The target was a DUF177 domain-containing protein from Myxococcia.

Target sequence: MDHRFVIDVHEVPTHEGSWVFPIPQEWGRGAFEGCEVEALEEPGELEVRVTKTGEGYLVEGRVRLTVAATCVRCLQPVPLEIDAPIAALYVPGPAGEPAGAGDDEAGEDEEPRPDDGPEVEHFQDHRLVLDSYVRDTVLLEVPMNPRCAVECRLPERPRGAS

Starting nanobody, numbered sequentially along the chain: QVQLQESGGGLVQPGGSLRLSCAASGRTFSTGILGWFRQAPGKGREFVASIGAAGDLIDYTDSVKGRFTISRDNAKNTMYLQMNNLKPEDTATYYCARGRPGINSHYVDGYDHWGQGTQVTVSS

Co-folded model of the target and the binder:
């Protein structure tokens, strides 16, 4: 799978750097496949700052993108302007593998804790791949029940067609 | 076609202030990262400051932090560099530039459109 939002960690040689990426429609078509969301022709924009911290990299920035969602009432496309911050800590190691259950020896005396850390992602081969995180950030901004403005009513749609 | 033009340079005494402007034509100015670089005689261009399209994501080289302030006004297609408490080592030709997508914008290679430069001289 070709990824589009990739940062080589060798380009963060001291403390930090900044990147901008266009988010083309073709990326969105793949990323939102199977979702009730469509990428529009106008490209979006991803701006990030990457800061080296210990053995990981803190990625902070903003995703701006307009997508179309289906109105739950009239079934017409509704443009949604997404403008969301991102923040994730990328640590070395294979993705999808458990980090080692954390704390097996504390089973009987450990209290459950709320999830209070930044989003943690993994990287390999000196590559910070942001594609999945960007996709998830956009989808989190989409309402569960998208709809048109208040003027979207059934009597004003072609009733013969509906 | 993108054209960038700096203005506001000049001769100033140590401790003085100058405000540089970078005017652009076309739509490309309102997107992407913009930056300021400077070049002293006999040296390469060095990064001074950068600013993201929304006016955030602001970075400075260490030697100017606290003294220089970058800003942009996308409605006027203009970027600014306010330079306070100027020092002789700030003497250089200052350039504005537009960032390249996907390349670290703290480096010269991260920029693909450059202005002609404006001279700043800090001397007694």
């Amino acid at each position: 799978m070709d990824h589009r939002f990739v940062i080589d960690v060798h380009e963060v040689p001291t403390h930090e750097g900044s990147w901008v990426f266009p988010i083309p429609q073709e990326w969105g078509r793949g990323a939102f496949e199977g979702c009730e969301v469509e990428a529009l022709e106008e490209p979006g924009e991803l701006e990030v700052r990457v800061t080296k911290t210990g053995e990981g990299y803190l990625v902070e920035g903003r995703v701006r993108l307009t997508v179309a969602a289906t109105c739950v009432r009239c079934l017409q496309p509704v443009p949604l302007e997404i403008d969301a911050p991102i923040a994730a800590l990328y640590v070395p190691g294979p993705a999808g593998e458990p980090a080692g259950a954390g704390d097996d020896e504390a089973g009987e005396d450990e209290e459950p804790r709320p999830d209070d850390g930044p989003e943690v992602e993994h990287f390999q081969d000196h590559r910070l791949v942001l594609d999945s995180y960007v996709r998830d950030t956009v989808l989190l901004e989409v309402p569960m029940n998208p709809r048109c403005a208040v003027e979207c009513r059934l009597p004003e749609r072609p009733r013969g067609a509906s | 076609q993108v054209q960038l033009q700096e203005s506001g340079g000049g001769l100033v005494q140590p401790g003085g202030s100058l405000r540089l402007s970078c005017a652009a034509s076309g739509r490309t100015f309102s997107t992407g990262i913009l930056g300021w670089f400077r070049q002293a005689p006999g040296k390469g261009r060095e990064f001074v400051a950068s600013i993201g399209a929304a006016g955030d994501l602001i970075d400075y080289t260490d030697s100017v932090k606290g003294r220089f302030t970058i800003s942009r006004d996308n409605a006027k297609n203009t970027m600014y560099l306010q330079m306070n408490n100027l020092k002789p080592e700030d003497t250089a030709t200052y350039y504005c530039a537009r960032g390249r997508p996907g390349i670290n914008s703290h480096y010269v290679d991260g920029y693909d459109h450059w202005g002609q430069g404006t001279q700043v001289t800090v001397s007694s």

All structures and outcomes described here were computed, and none was confirmed by experiment.

## Variant 1: P101M

In the binder's CDR3, P101 rested against target P22. With P101M, the binder was predicted to bind much less readily than the starting design, which remained the baseline. No reliable pose emerged, and a flexible methionine may have been a poor substitute for a ring at this position.

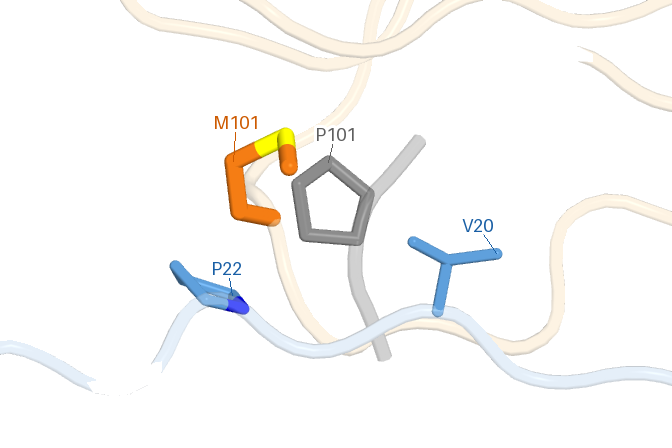
P101M near target V20 and P22, with the old side chain in gray, the new one in orange and target residues in blue. Here and below, any dashes link polar atoms that lie close in one sampled model; the text goes by what most predictions agree on, which may be fewer bonds.

## Variant 2: I103P

I103, also in CDR3, only grazed target S18 and W19. Predicted binding after I103P was sharply reduced, and the binder could not be placed with confidence. Proline may have distorted the backbone between binder G102 and N104, both of which hydrogen-bonded to the target.

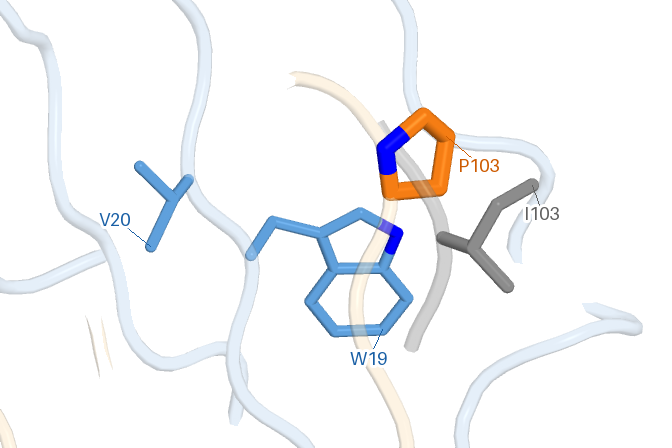
I103P near target W19 and V20.

## Variant 3: I33V

I33 in CDR1 packed against target S18, W19 and V20. The I33V variant showed poorer predicted binding and was not kept. Its pose was uncertain, but valine is one carbon shorter and probably reached this strand less well.

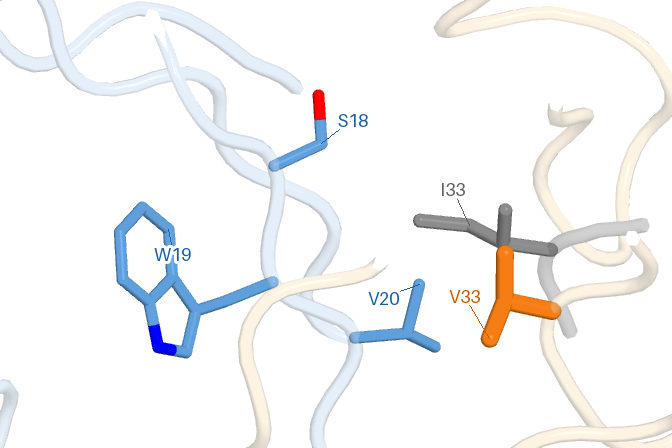
I33V beside target S18, W19 and V20.

## Variant 4: G102Q

G102 in CDR3 formed a backbone-to-backbone hydrogen bond with target V20. For G102Q, predicted affinity fell far below the baseline, with no dependable pose. Glycine's lack of a side chain may have been what let the two backbones approach so closely.

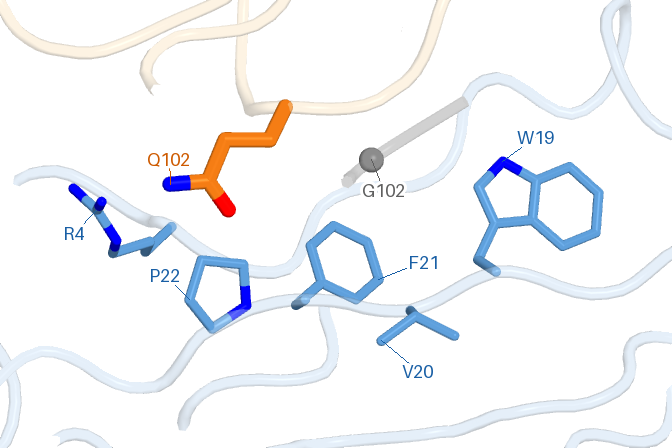
G102Q beside target W19, V20, F21 and P22.

## Variant 5: L57W/I103Q

L57 in CDR2 lay against target E47, V48 and R49, while I103 had only marginal contact with target S18 and W19. With L57W/I103Q, the binder was predicted to bind more readily, and this variant became the baseline.

W57 retained the leucine's contacts, extended to target G61 and hydrogen-bonded to target S18, whereas Q103 merely brushed target E11, S18 and W19. Elsewhere, binder I33 lost its packing on S18, and binder A53 and H106 lost hydrogen bonds to target E47 and E16, respectively. A broad indole ring could plausibly bridge neighboring strands, but neither replacement was tested alone, so the gain belonged to the pair.

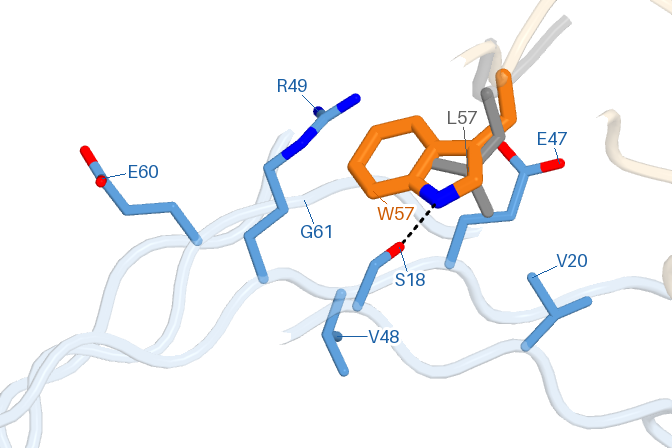
L57W among target S18, E47, V48, R49 and G61, with the old binder laid onto the new pose.

## Variant 6: S105K

S105 in CDR3 paired its backbone with that of target S18 and also hydrogen-bonded to it through its side chain. Modelled binding after S105K was greatly reduced, leaving the baseline unchanged. No convincing pose was found, and a long, charged side chain may have been hard to accommodate against this strand.

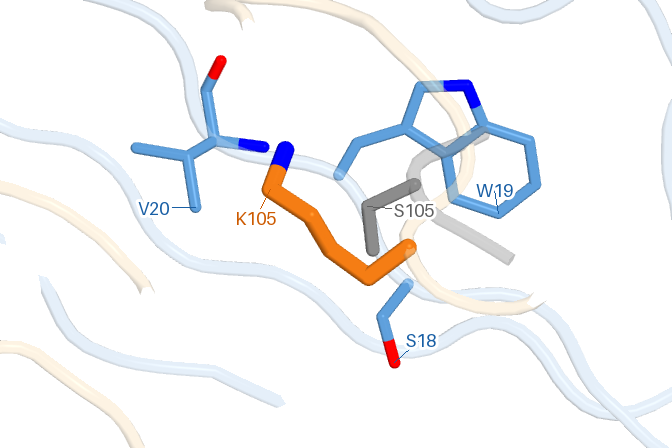
S105K beside target S18, W19 and V20.

## Variant 7: N104I

N104 in CDR3 hydrogen-bonded to the backbones of target E11 and S18 and packed on target W19. The N104I variant showed much poorer predicted binding and no reliable pose. An isoleucine side chain cannot form hydrogen bonds, so the loop probably lost an anchor.

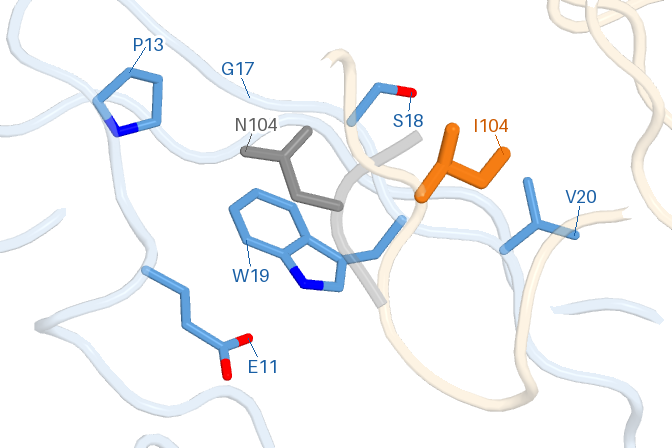
N104I near target E11, S18 and W19, with the variant laid onto the earlier design's pose.

## Variant 8: D59E/N104Y

D59 in CDR2 formed a salt bridge with target R49 and a hydrogen bond with target S18, while N104 held the target backbone at E11 and S18. For D59E/N104Y, computed affinity dropped far below the baseline, and the pose was unresolved. Both replacements lengthened a short polar side chain and may have displaced its bonding groups, although their effects could not be separated.

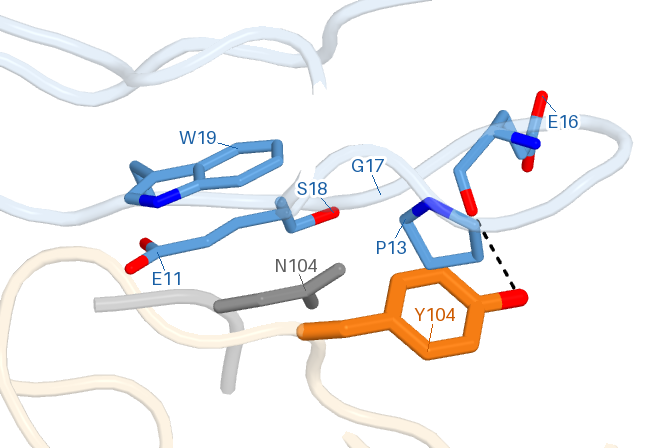
N104Y near target E11, G17, S18 and W19.

## Variant 9: S105L

This replacement returned to S105 and its hydrogen bonds with the backbone of target S18. With S105L, the binder was expected to bind more readily, and the leucine was carried forward. L105 preserved the backbone pairing and packed on target S18 and W19. Nonpolar contact with the tryptophan apparently outweighed the loss of the hydroxyl, without the charge that lysine had introduced.

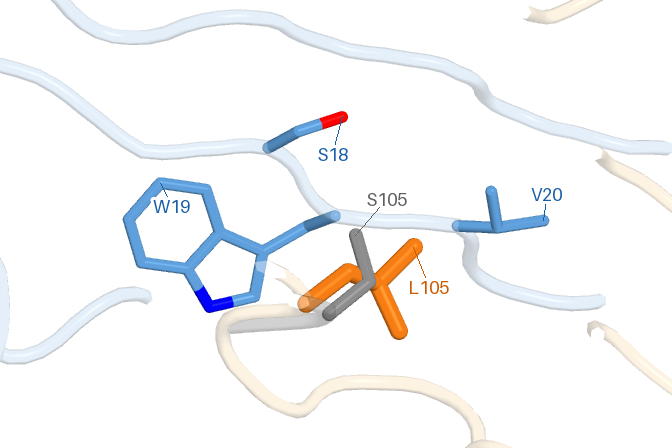
S105L beside target S18, W19 and V20.

## Variant 10: I33V/L105D

In the baseline, binder I33 packed on target V20, and binder L105 on target S18 and W19. Predicted binding after I33V/L105D was severely reduced, with no trustworthy pose. I33V had already been unfavorable alone, and aspartate may have added a further cost by putting a charge beside W19.

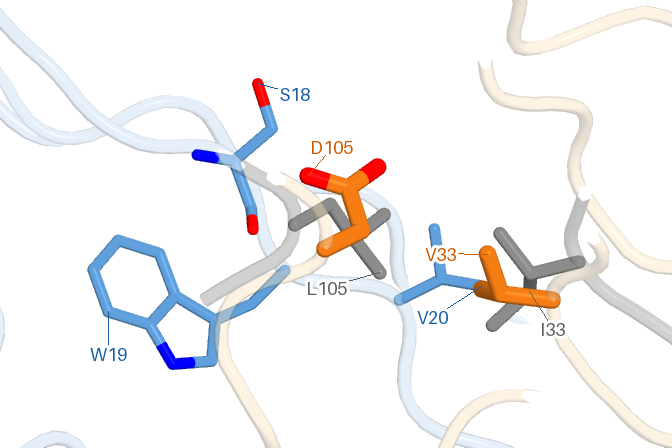
L105D and I33V near target S18, W19 and V20.

## Variant 11: D59L

Binder D59 linked target S18 and R49 through a hydrogen bond and a salt bridge. The D59L variant showed much poorer computed binding and could not be positioned reliably. Leucine is broadly similar in shape but can make neither interaction, which suggested that the carboxylate mattered.

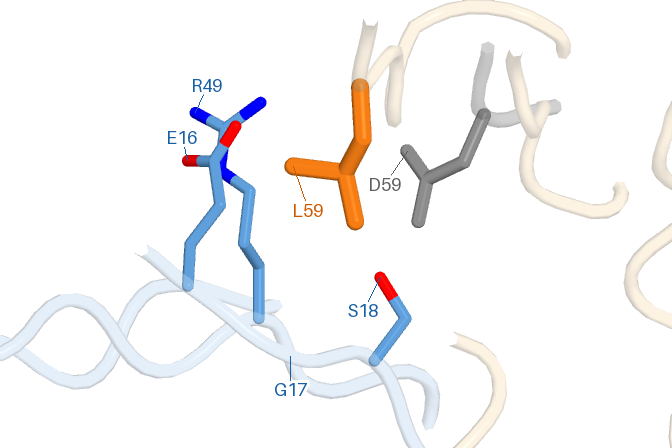
D59L near target E16, S18 and R49.

## Variant 12: L105F

Binder L105 lay against target S18 and W19 while pairing with the S18 backbone. For L105F, predicted affinity was far below the baseline, and no firm pose emerged. Hydrophobicity alone thus seemed insufficient, perhaps because the rigid ring was too bulky to let the backbones pair.

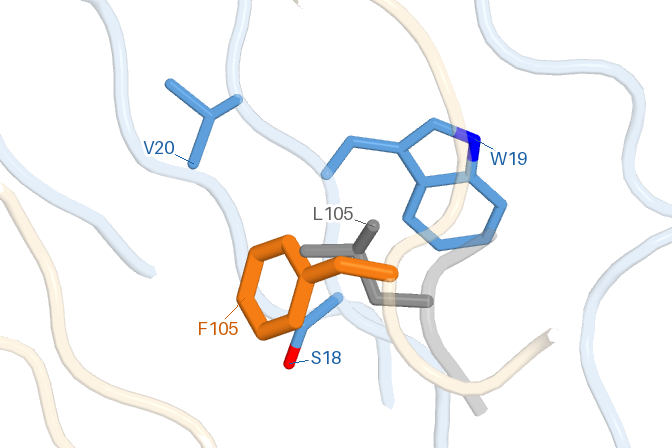
L105F beside target S18, W19 and V20.

## Variant 13: W57N/Q103K

Binder W57 covered target E47, V48, R49 and G61 and hydrogen-bonded to S18, while binder Q103 made only glancing contact with target S18 and W19. With W57N/Q103K, the binder was predicted to bind far less readily and lacked a credible pose. Losing the indole's broad surface was a likely cause, but a cost from the lysine could not be excluded.

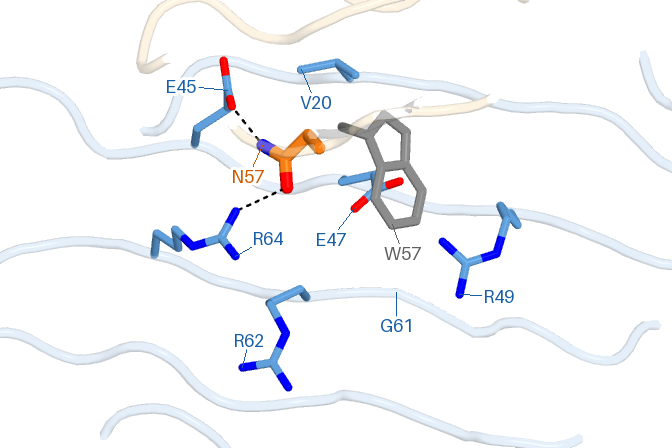
W57N near target E47, R49 and G61.

## Variant 14: P101Y

Binder P101 still packed on target P22. Predicted binding after P101Y was improved, and this variant became the baseline. Y101 lay across target V20, F21 and P22 and hydrogen-bonded to target E45. Proline was therefore dispensable, and a flat aromatic ring with a polar tip seemed to suit this surface better than methionine had.

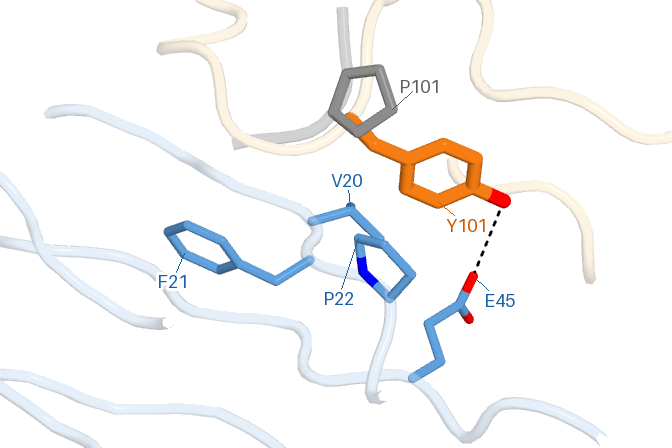
P101Y beside target V20, F21, P22 and E45.

## Variant 15: I58K/G102V

I58 in CDR2 hydrogen-bonded through its backbone to target R49, and G102 paired with target V20. The I58K/G102V variant showed far poorer modelled binding and no dependable pose. Valine may have crowded the backbone pairing, as suspected for G102Q, and lysine may have been repelled by R49, but the two were not distinguished.

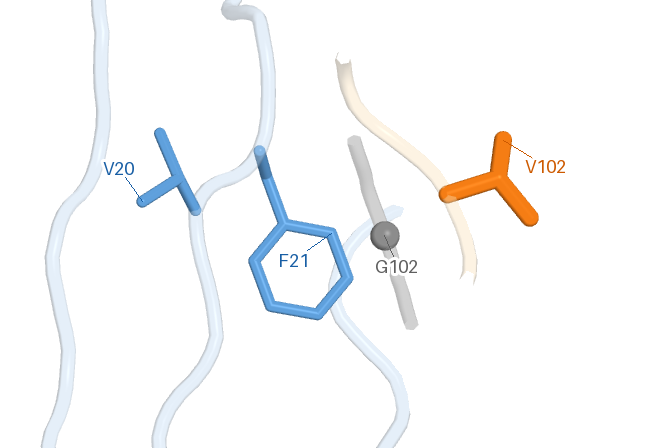
G102V near target V20 and F21, with the variant laid onto the earlier design's pose.

## Variant 16: Y107D

Y107 in CDR3 packed against target P13. For Y107D, predicted affinity rose above the baseline, and the replacement was retained. D107 made no persistent contact with the target, so the contacts did not explain the gain.

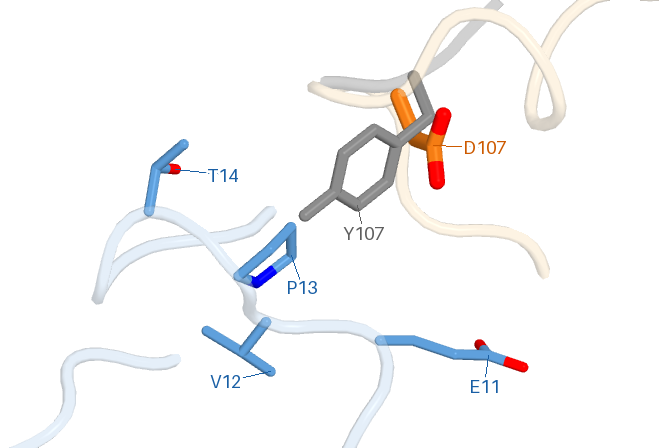
Y107D near target E11, V12, P13 and T14.

## Variant 17: N104H

Binder N104 still bonded to the backbones of target E11 and S18 and packed on W19. With N104H, the binder was predicted to bind much less readily, and the baseline stood. H104 packed on target P13, G17 and W19 but made neither of the asparagine's hydrogen bonds. Binder D56 also lost its salt bridge with target R62, and binder H106 its packing on target G17. Together with N104I, this suggested that packing could not substitute for the amide's bonds.

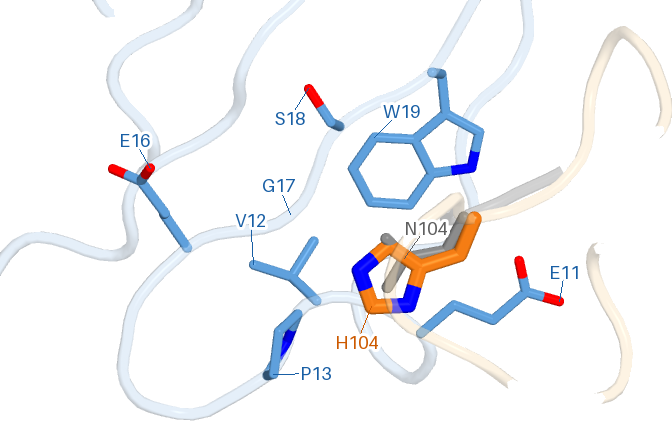
N104H among target E11, P13, G17, S18 and W19.

## The final design and the target's preferences

The best design was variant 16, which carried L57W/P101Y/I103Q/S105L/Y107D. It had a confidently modelled interface and was predicted to bind far better than the starting nanobody.

Final sequence: QVQLQESGGGLVQPGGSLRLSCAASGRTFSTGILGWFRQAPGKGREFVASIGAAGDWIDYTDSVKGRFTISRDNAKNTMYLQMNNLKPEDTATYYCARGRYGQNLHDVDGYDHWGQGTQVTVSS

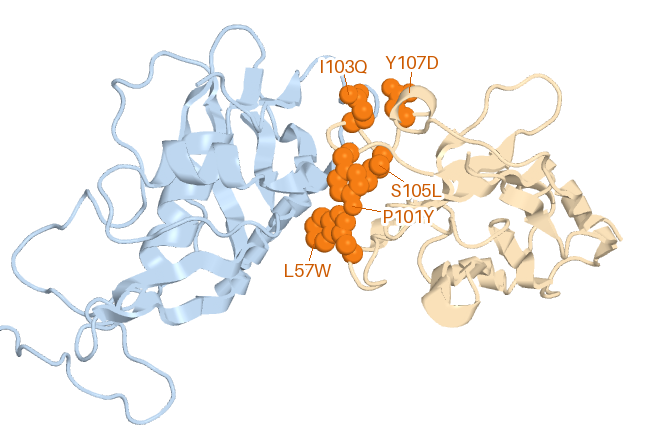
The final complex, with the target in pale blue, the binder in pale orange and side chains that differ from the start as orange spheres.

The predictions favored a CDR3 lying closely along the target strand from S18 to P22. On the binder, this meant glycine at 102 to pair with V20, asparagine at 104 to bond to the E11 and S18 backbones, and leucine at 105 to pack on S18 and W19. Tyrosine at 101 covered V20 and P22, although its contacts with F21 and E45 were absent from the final model. Isoleucine at 33 also packed on V20 and was preferred to valine.

In CDR2, the favored design spread a tryptophan at 57 across target E47 to R49 and G61, a replacement that had entered together with glutamine at 103. Aspartate at 59 engaged target R49 and S18, the backbone of binder I58 bonded to R49, and binder D56 formed salt bridges with target R62 and R64. Aspartate was preferred to tyrosine at 107 for reasons that remained unclear.

The predictions argued against adding a side chain at 102, placing proline at 103, exchanging the amide at 104 or removing the carboxylate at 59. They also disfavored methionine at 101 and charged or bulky aromatic residues at 105.